Client: How does a binder grip a helical surface where tyrosines and aliphatic side chains lie among glutamates, lysines and arginines? My target is DnaB, the Bacillus replication initiation and membrane attachment protein, possibly just one domain of it.

The target sequence is: MLSTTSVLKEKERRLVQYLEVYSTAEILKEVEKYLPSPQVNSEIIDKLSEINIPQPVINTLIIYDLTINKDEPLSNKTLKYAELCKKSNISNAQDAISFFKQYHLSNMIH

The starting nanobody is: QVQLVESGGGLVQAGGSLRLSCAASGSAASDSPMGWYRQAPGKQRELVAAITSSGTTLYADSVKGRFTLSRDNAKNTVYLQMNSLKPEDTAVYYCNVGLLPDYWGQGTQVTVSS

Co-folded model of the target and the binder:
């Protein structure tokens, strides 16, 4: 019988598989109903592509944005997270998730 | 909110074929990726095949050329055609739908005898 920690690790591993294999366009199509208007989405996505971080990191940002920035998904706050990923040399989905968990937990304590 | 109906598992001789299907109900399912994972006893659940609503597919290396995943978007149903089955394909196969949240079927047993 899997423990609660084992179930959460399995769910995260499965999420990483999607984030690593799908293009950003495919990710956006799958979640577009949860995102702001098409004009806002396009502006922020264009700016994200200019930051020059790996596609799996961008995909992670988009998905995690839906959980951590529920009131302002795909906003200038999202761009700030992308710059943090670049500065920290985050290069894959797993490291991006771990980075956001550490960053999110830090801010919850405040 | 999403119900998954899996079918098509069973016992088959090595070299044989099976076709799994998974129908997802609910309007959110039509915009979601769907796929199949499998878990053999004592092993971690692993990806077998996944497909987006736009038809982009991915296969585990161990099944390429033998398994074909297809999707009928009108029915929100995914099919896994499994050909040239081997004993090492024996596992519980789980349908998966969605990213966040994700949904899972109850699992269906596939047993390949030598």

Consultant: It has to cover the greasy parts without leaving charged groups buried and unpaired. All structures and outcomes here are computed predictions, with no assay behind them. Numbering runs sequentially along each chain, not by an antibody scheme. Swapped residues are always the nanobody's, and the partners they touch are the target's. Each mutant is built on and compared with the baseline, the best design so far.

Client: What happens with leucine 99 to isoleucine, in CDR3?

Consultant: Leu99 rests against the target's Tyr18 and Glu30. The mutant is a poorer predicted binder, with no reliable docking arrangement. Isoleucine is just as greasy, so its branch beside the backbone may be what fits badly.

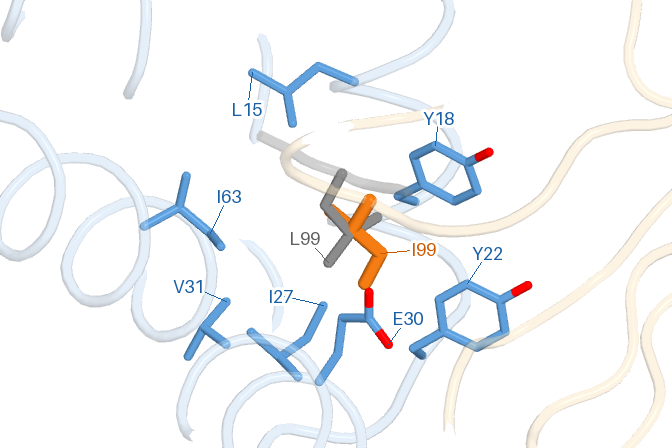
Leucine 99 to isoleucine near Tyr18 and Glu30, with the old side chain gray, the new one orange and target residues blue. Dashes in these pictures mark polar contacts in a single prediction; the description keeps to bonds found in a majority of the models.

Client: And threonine 52 to serine, in CDR2?

Consultant: Thr52 lies against Tyr22. This swap is predicted to improve binding, and it becomes the baseline. Ser52 keeps Tyr22 and adds a hydrogen bond to Glu26, perhaps because losing the methyl frees the hydroxyl to turn. Other contacts shift too: the nanobody's Ser32 bonds to Lys33, and its Tyr37 trades Gln17 for Tyr18.

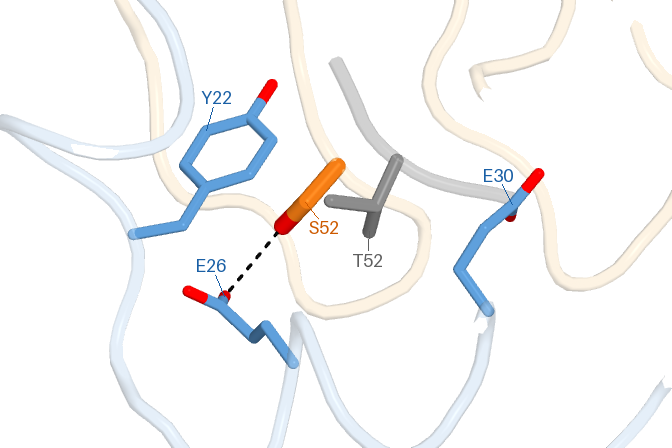
Threonine 52 to serine beside the target's Tyr22 and Glu26.

Client: What about leucine 99 to methionine?

Consultant: Leu99 now touches Leu15, Tyr18 and Glu30, with a backbone hydrogen bond to Glu30. Predicted binding is about the same, so the baseline stays. Methionine keeps those partners and reaches Ile27, suggesting that a flexible chain fits here.

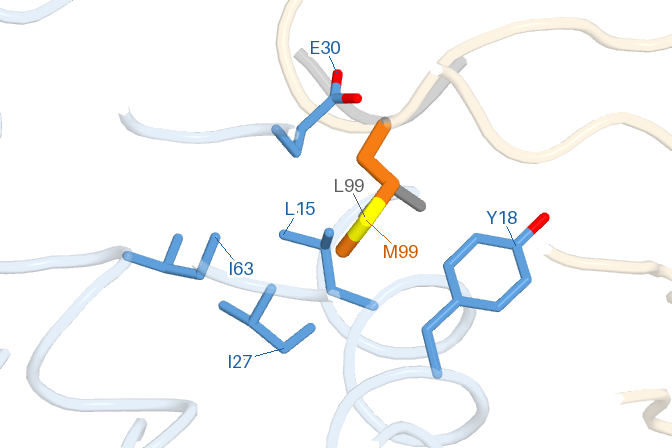
Leucine 99 to methionine among the target's Leu15, Tyr18 and Ile27.

Client: Suppose we combine alanine 50 to tyrosine, serine 54 to tyrosine and glycine 98 to lysine?

Consultant: Ala50 sits against Tyr18, Ser54 hydrogen-bonds to Glu26, and Gly98 grazes Glu30. The mutant is a far poorer predicted binder, without a convincing pose. Three small residues become large, so crowding is plausible.

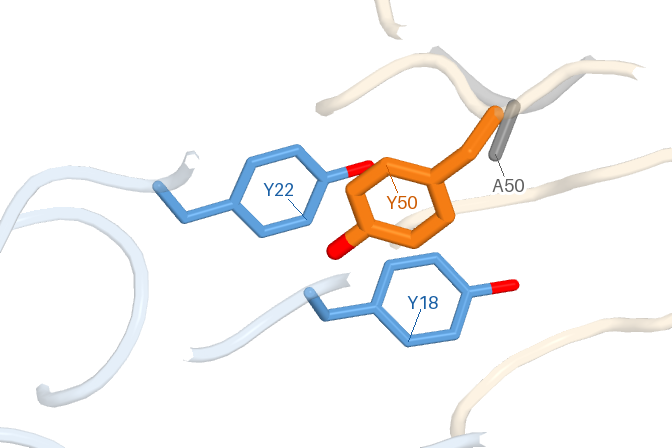
Alanine 50 to tyrosine, overlaid on the earlier pose by the target's Tyr18 and Tyr22.

Client: How about alanine 50 to glutamine, serine 54 to lysine, leucine 99 to phenylalanine and aspartate 102 to glutamine?

Consultant: The first three hold Tyr18, Glu26 and the patch around Leu15, respectively, while Asp102 forms salt bridges with Lys11 and Arg14. Together the swaps are predicted to impair binding severely. No dependable complex emerges; added bulk or the lost negative charge could be responsible.

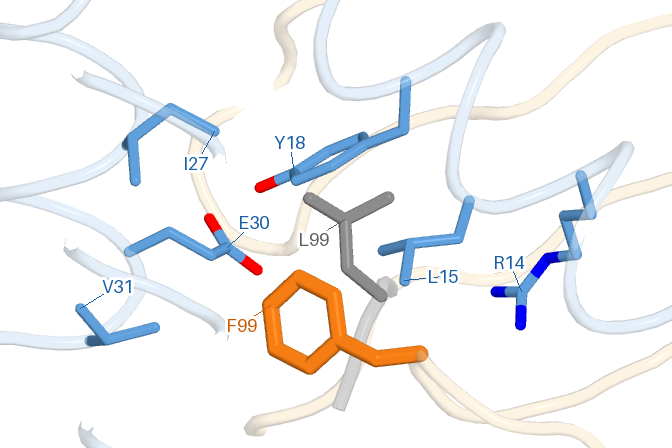
Leucine 99 to phenylalanine near the target's Leu15, Tyr18 and Ile27.

Client: Take aspartate 31 to glutamate, serine 32 to glutamine, serine 54 to alanine and leucine 100 to isoleucine.

Consultant: In CDR1, Asp31 skims Glu30 and Lys33, and Ser32 bonds to Lys33. Ser54 bonds to Glu26, and Leu100 meets Lys11 and Ile63. This is a much poorer predicted binder with an uncertain pose. Reshaping residue 100 may disturb packing, but no swap is isolated.

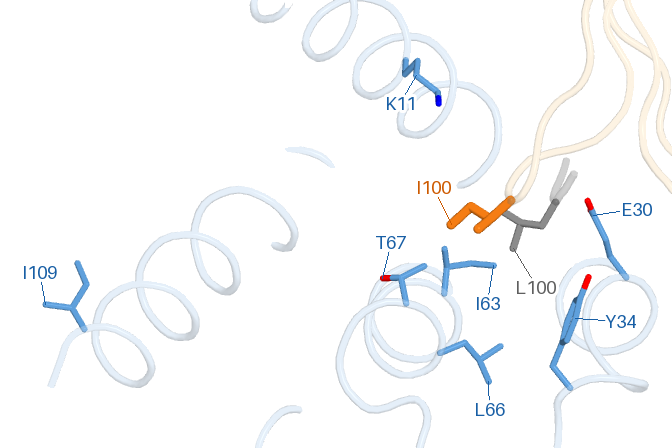
Leucine 100 to isoleucine near the target's Lys11, Tyr34 and Ile63.

Client: What does leucine 58 to isoleucine do alone?

Consultant: Leu58, in CDR2, covers Gln17, Tyr18 and Val21. Predicted binding is essentially unchanged, and the swap is not kept. Ile58 exchanges Gln17 for Tyr22, so either shape seems to suit this hydrophobic surface.

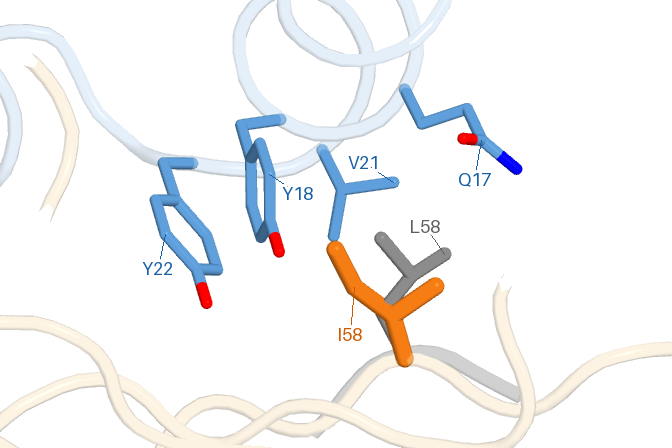
Leucine 58 to isoleucine by the target's Tyr18, Val21 and Tyr22.

Client: And leucine 58 to isoleucine with serine 32 to lysine and isoleucine 51 to valine?

Consultant: Besides the Leu58 contacts, Ser32 bonds to Lys33 and Ile51 brushes Tyr22. The combination is predicted to impair binding greatly, leaving no credible pose. Since Ile58 is tolerated alone, suspicion falls on the others; Lys32 might repel the target's Lys33.

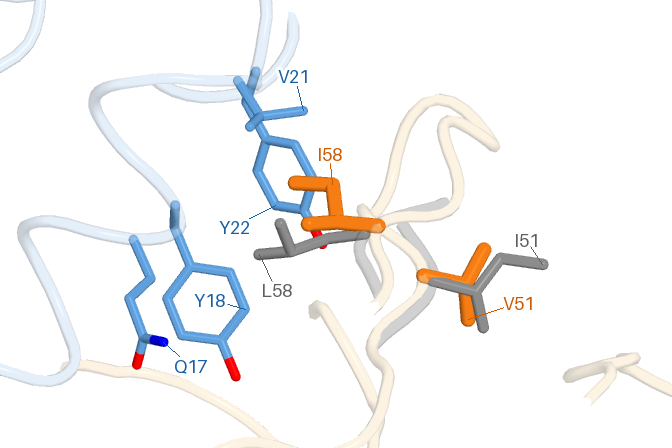
Leucine 58 to isoleucine and isoleucine 51 to valine, overlaid on the earlier pose near the target's Val21 and Tyr22.

Client: What of aspartate 31 to asparagine, proline 101 to aspartate and aspartate 102 to glycine?

Consultant: Asp31 has only glancing contacts, Pro101 leans on Tyr34, and Asp102 pairs with Lys11 and Arg14. The result is a far poorer predicted binder that finds no clear placement. Glycine cannot make those salt bridges, and an aspartate one position earlier may not replace them.

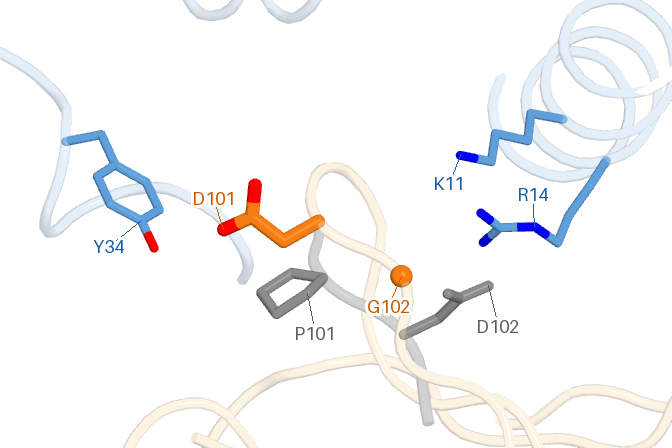
Proline 101 to aspartate and aspartate 102 to glycine near the target's Lys11, Arg14 and Tyr34.

Client: Consider serine 52 to leucine, threonine 56 to isoleucine, leucine 58 to glutamine and proline 101 to serine.

Consultant: Ser52 and Thr56 both touch Tyr22 and bond to Glu26; Leu58 covers Val21 and its neighbors, and Pro101 meets Tyr34. These swaps are predicted to impair binding heavily, and the pose is unresolved. Plausibly the polarity is backwards, with grease facing Glu26 and an amide facing Val21.

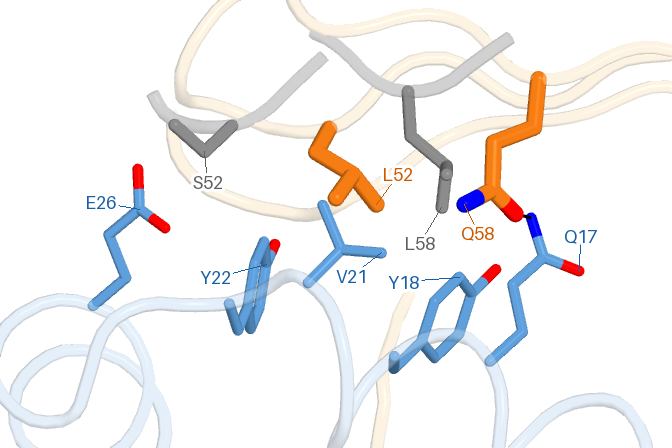
Serine 52 to leucine and leucine 58 to glutamine near the target's Val21, Tyr22 and Glu26.

Client: What about serine 30 to arginine, proline 33 to isoleucine, leucine 58 to isoleucine and proline 101 to arginine?

Consultant: Ser30 has no lasting partner, Pro33 touches Tyr22, Leu58 covers Gln17, Tyr18 and Val21, and Pro101 meets Tyr34. This mutant is a better predicted binder, and all four swaps enter the baseline.

Ile33 contacts Tyr18, Tyr22 and Glu30, and makes a backbone hydrogen bond to Glu30. Ile58 shifts toward Tyr22, Arg101 keeps Tyr34, and Arg30 remains unengaged. The nanobody's Thr56 and Leu100 gain backbone bonds to Tyr22 and Lys11, respectively. Ile33 is an appealing explanation, since proline lacks a backbone NH to donate, but it is not tested alone.

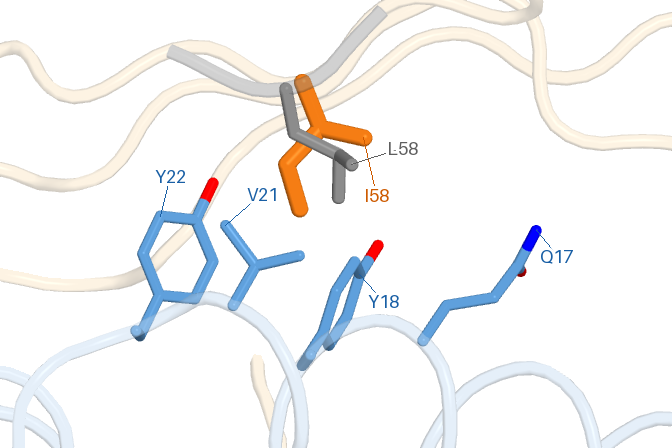
Leucine 58 to isoleucine against the target's Tyr18, Val21 and Tyr22.

Client: Now alanine 50 to valine, threonine 56 to leucine, glycine 98 to serine and leucine 99 to isoleucine?

Consultant: Ala50 and, faintly, Gly98 touch Tyr18; Thr56 holds Tyr22 and Glu26; Leu99 now reaches Ile63 as well. The mutant is a much poorer predicted binder, lacking a trustworthy pose. Ile99 is already unfavorable alone, and losing the Thr56 hydroxyl may add to that.

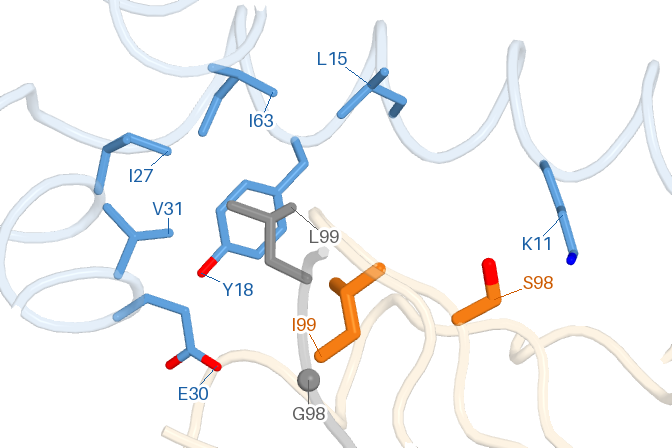
Leucine 99 to isoleucine and glycine 98 to serine near the target's Leu15, Tyr18 and Glu30.

Client: And alanine 50 to phenylalanine, threonine 56 to arginine, glycine 98 to histidine and leucine 100 to tyrosine?

Consultant: The first three lie by Tyr18, Tyr22, Glu26 and Glu30, while Leu100 nestles among Val31, Tyr34, Ile63 and Leu66. This set is predicted to impair binding sharply, with no settled complex. Every residue grows, probably beyond the available room.

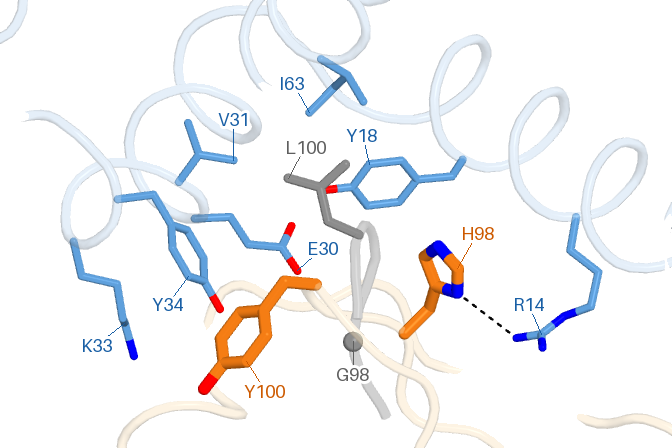
Leucine 100 to tyrosine and glycine 98 to histidine near the target's Tyr18, Val31 and Tyr34.

Client: How does leucine 99 to methionine fare on this baseline?

Consultant: Leu99 contacts Leu15, Tyr18, Glu30 and Ile63. The two are comparable predicted binders, so leucine stays. Methionine again adds Ile27, without evident benefit.

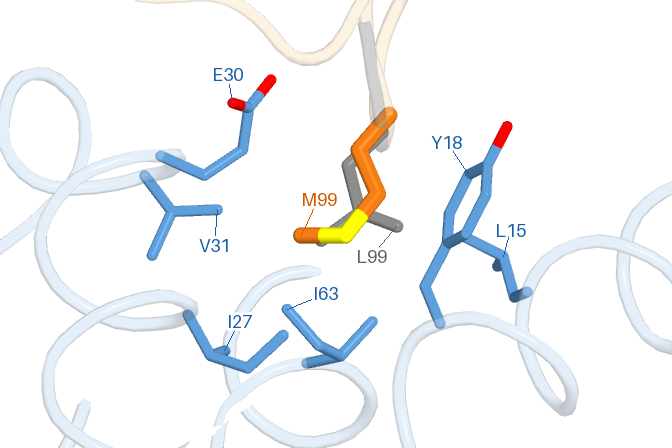
Leucine 99 to methionine among the target's Leu15, Ile27 and Ile63.

Client: What about serine 52 to threonine, threonine 56 to serine, isoleucine 58 to serine and arginine 101 to alanine?

Consultant: Ser52 and Thr56 bond to Glu26, Ile58 covers Tyr18, Val21 and Tyr22, and Arg101 touches Tyr34. The mutant is a far poorer predicted binder and cannot be placed reliably. It undoes the favorable Ser52 swap, and Ser58 probably leaves hydrophobic surface uncovered.

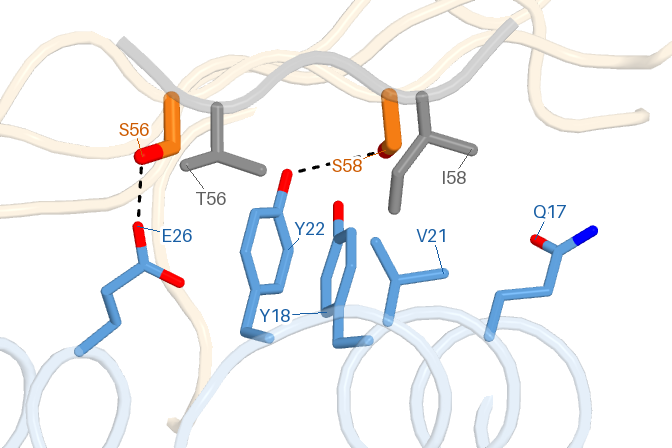
Isoleucine 58 to serine and threonine 56 to serine near the target's Val21, Tyr22 and Glu26.

Client: Suppose serine 53 to glycine, serine 54 to alanine and arginine 101 to asparagine?

Consultant: Ser53 grazes Lys29, Ser54 bonds to Glu26, and Arg101 lies on Tyr34. Predicted binding holds about level, and the baseline stands. Gly53 has no steady partner, Ala54 only brushes Glu26, and Asn101 hydrogen-bonds to Tyr34, while the nanobody's Asp102 loses Lys11. The Ser54 hydroxyl seems dispensable here.

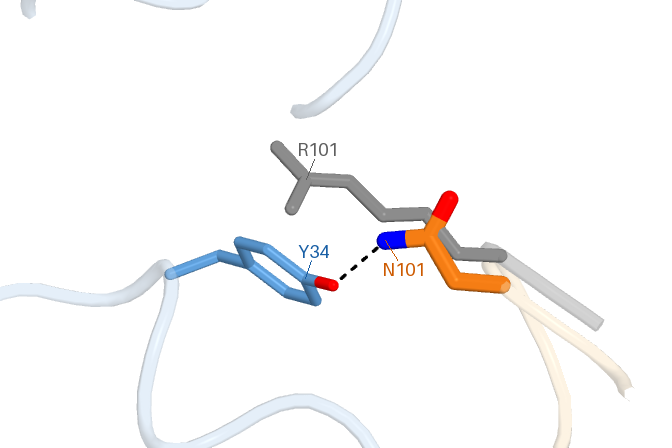
Arginine 101 to asparagine beside the target's Tyr34.

Client: And serine 27 to lysine, serine 32 to proline and leucine 99 to glutamine?

Consultant: Ser27 has no steady partner, Ser32 skims Glu30, and Leu99 sits between Leu15, Tyr18 and Ile63. The trio is predicted to impair binding drastically, with no believable pose. An amide may be costly in that greasy spot, or proline may distort CDR1.

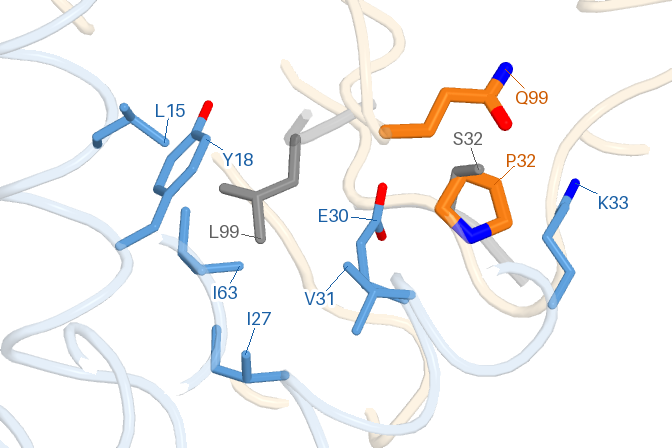
Leucine 99 to glutamine and serine 32 to proline, overlaid on the earlier pose near the target's Leu15, Tyr18 and Glu30.

Client: What about aspartate 31 to asparagine, serine 32 to valine and leucine 99 to methionine?

Consultant: Asp31 now rests on Lys29, Ser32 skims Glu30, and Leu99 occupies its usual patch. This is a better predicted binder and the new baseline. Asn31 keeps Lys29, Val32 presses against Glu30, and Met99 adds Ile27. The nanobody's Ser54 still touches Glu26 but loses its hydrogen bond. Methionine alone is neutral, so the gain probably involves CDR1, through closer packing or less negative charge near Glu30.

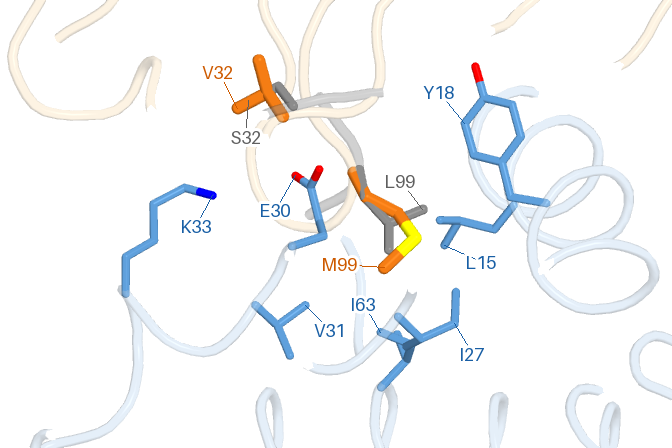
Leucine 99 to methionine and serine 32 to valine near the target's Ile27, Glu30 and Lys33.

Client: Consider asparagine 31 to phenylalanine, threonine 56 to asparagine, leucine 100 to tyrosine and arginine 101 to tryptophan.

Consultant: Asn31 touches Lys29, Thr56 holds Tyr22 and Glu26, Leu100 sits among Val31, Tyr34, Ile63 and Leu66, and Arg101 grazes Lys11 and Tyr34. The mutant is a much poorer predicted binder with no firm pose. The new rings may crowd the interface, though the contacts cannot show which swap is responsible.

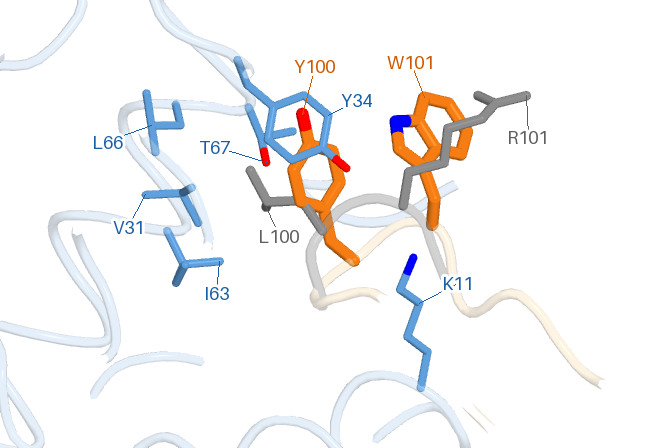
Leucine 100 to tyrosine and arginine 101 to tryptophan, overlaid on the earlier pose near the target's Val31, Tyr34 and Ile63.

Client: Which design comes out best overall?

Consultant: The one carrying Arg30, Asn31, Val32, Ile33, Ser52, Ile58, Met99 and Arg101. It is a far better predicted binder than the start, although confidence in its modelled interface is only moderate.

Its sequence is: QVQLVESGGGLVQAGGSLRLSCAASGSAARNVIMGWYRQAPGKQRELVAAISSSGTTIYADSVKGRFTLSRDNAKNTVYLQMNSLKPEDTAVYYCNVGMLRDYWGQGTQVTVSS

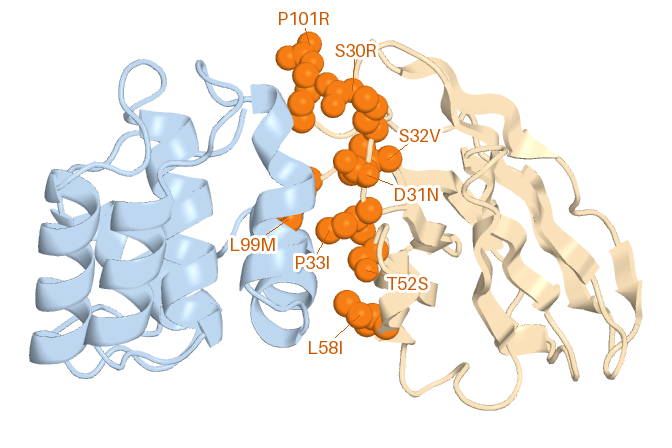
The whole final complex, with the target pale blue, the nanobody pale orange and side chains that differ from the start as orange spheres.

Client: So what does this target want from a binder?

Consultant: The predictions favor aliphatic side chains over its hydrophobic surface: Ile33 and leucine or isoleucine at 58 on Tyr18 and Tyr22, leucine or methionine at 99 by Leu15, and Leu100 against Val31, Ile63 and Leu66. Val32 appears to suit the flank of Glu30.

At the charged edges, they favor small hydroxyl residues, Ser52 and Thr56, facing Glu26, and Asp102 facing Lys11 and Arg14. The nanobody's framework contributes too, with Tyr37 and Trp104 on Arg14 and Arg45 paired with Glu10. Positions 53, 54 and 101 tolerate some change.

The clearest thing to avoid is isoleucine at 99. The predictions also lean against enlarging 50, 98 or 100, putting polar residues at 58 or 99, and removing the hydroxyls at 52 and 56 or the charge at 102, though those warnings come only from combined swaps.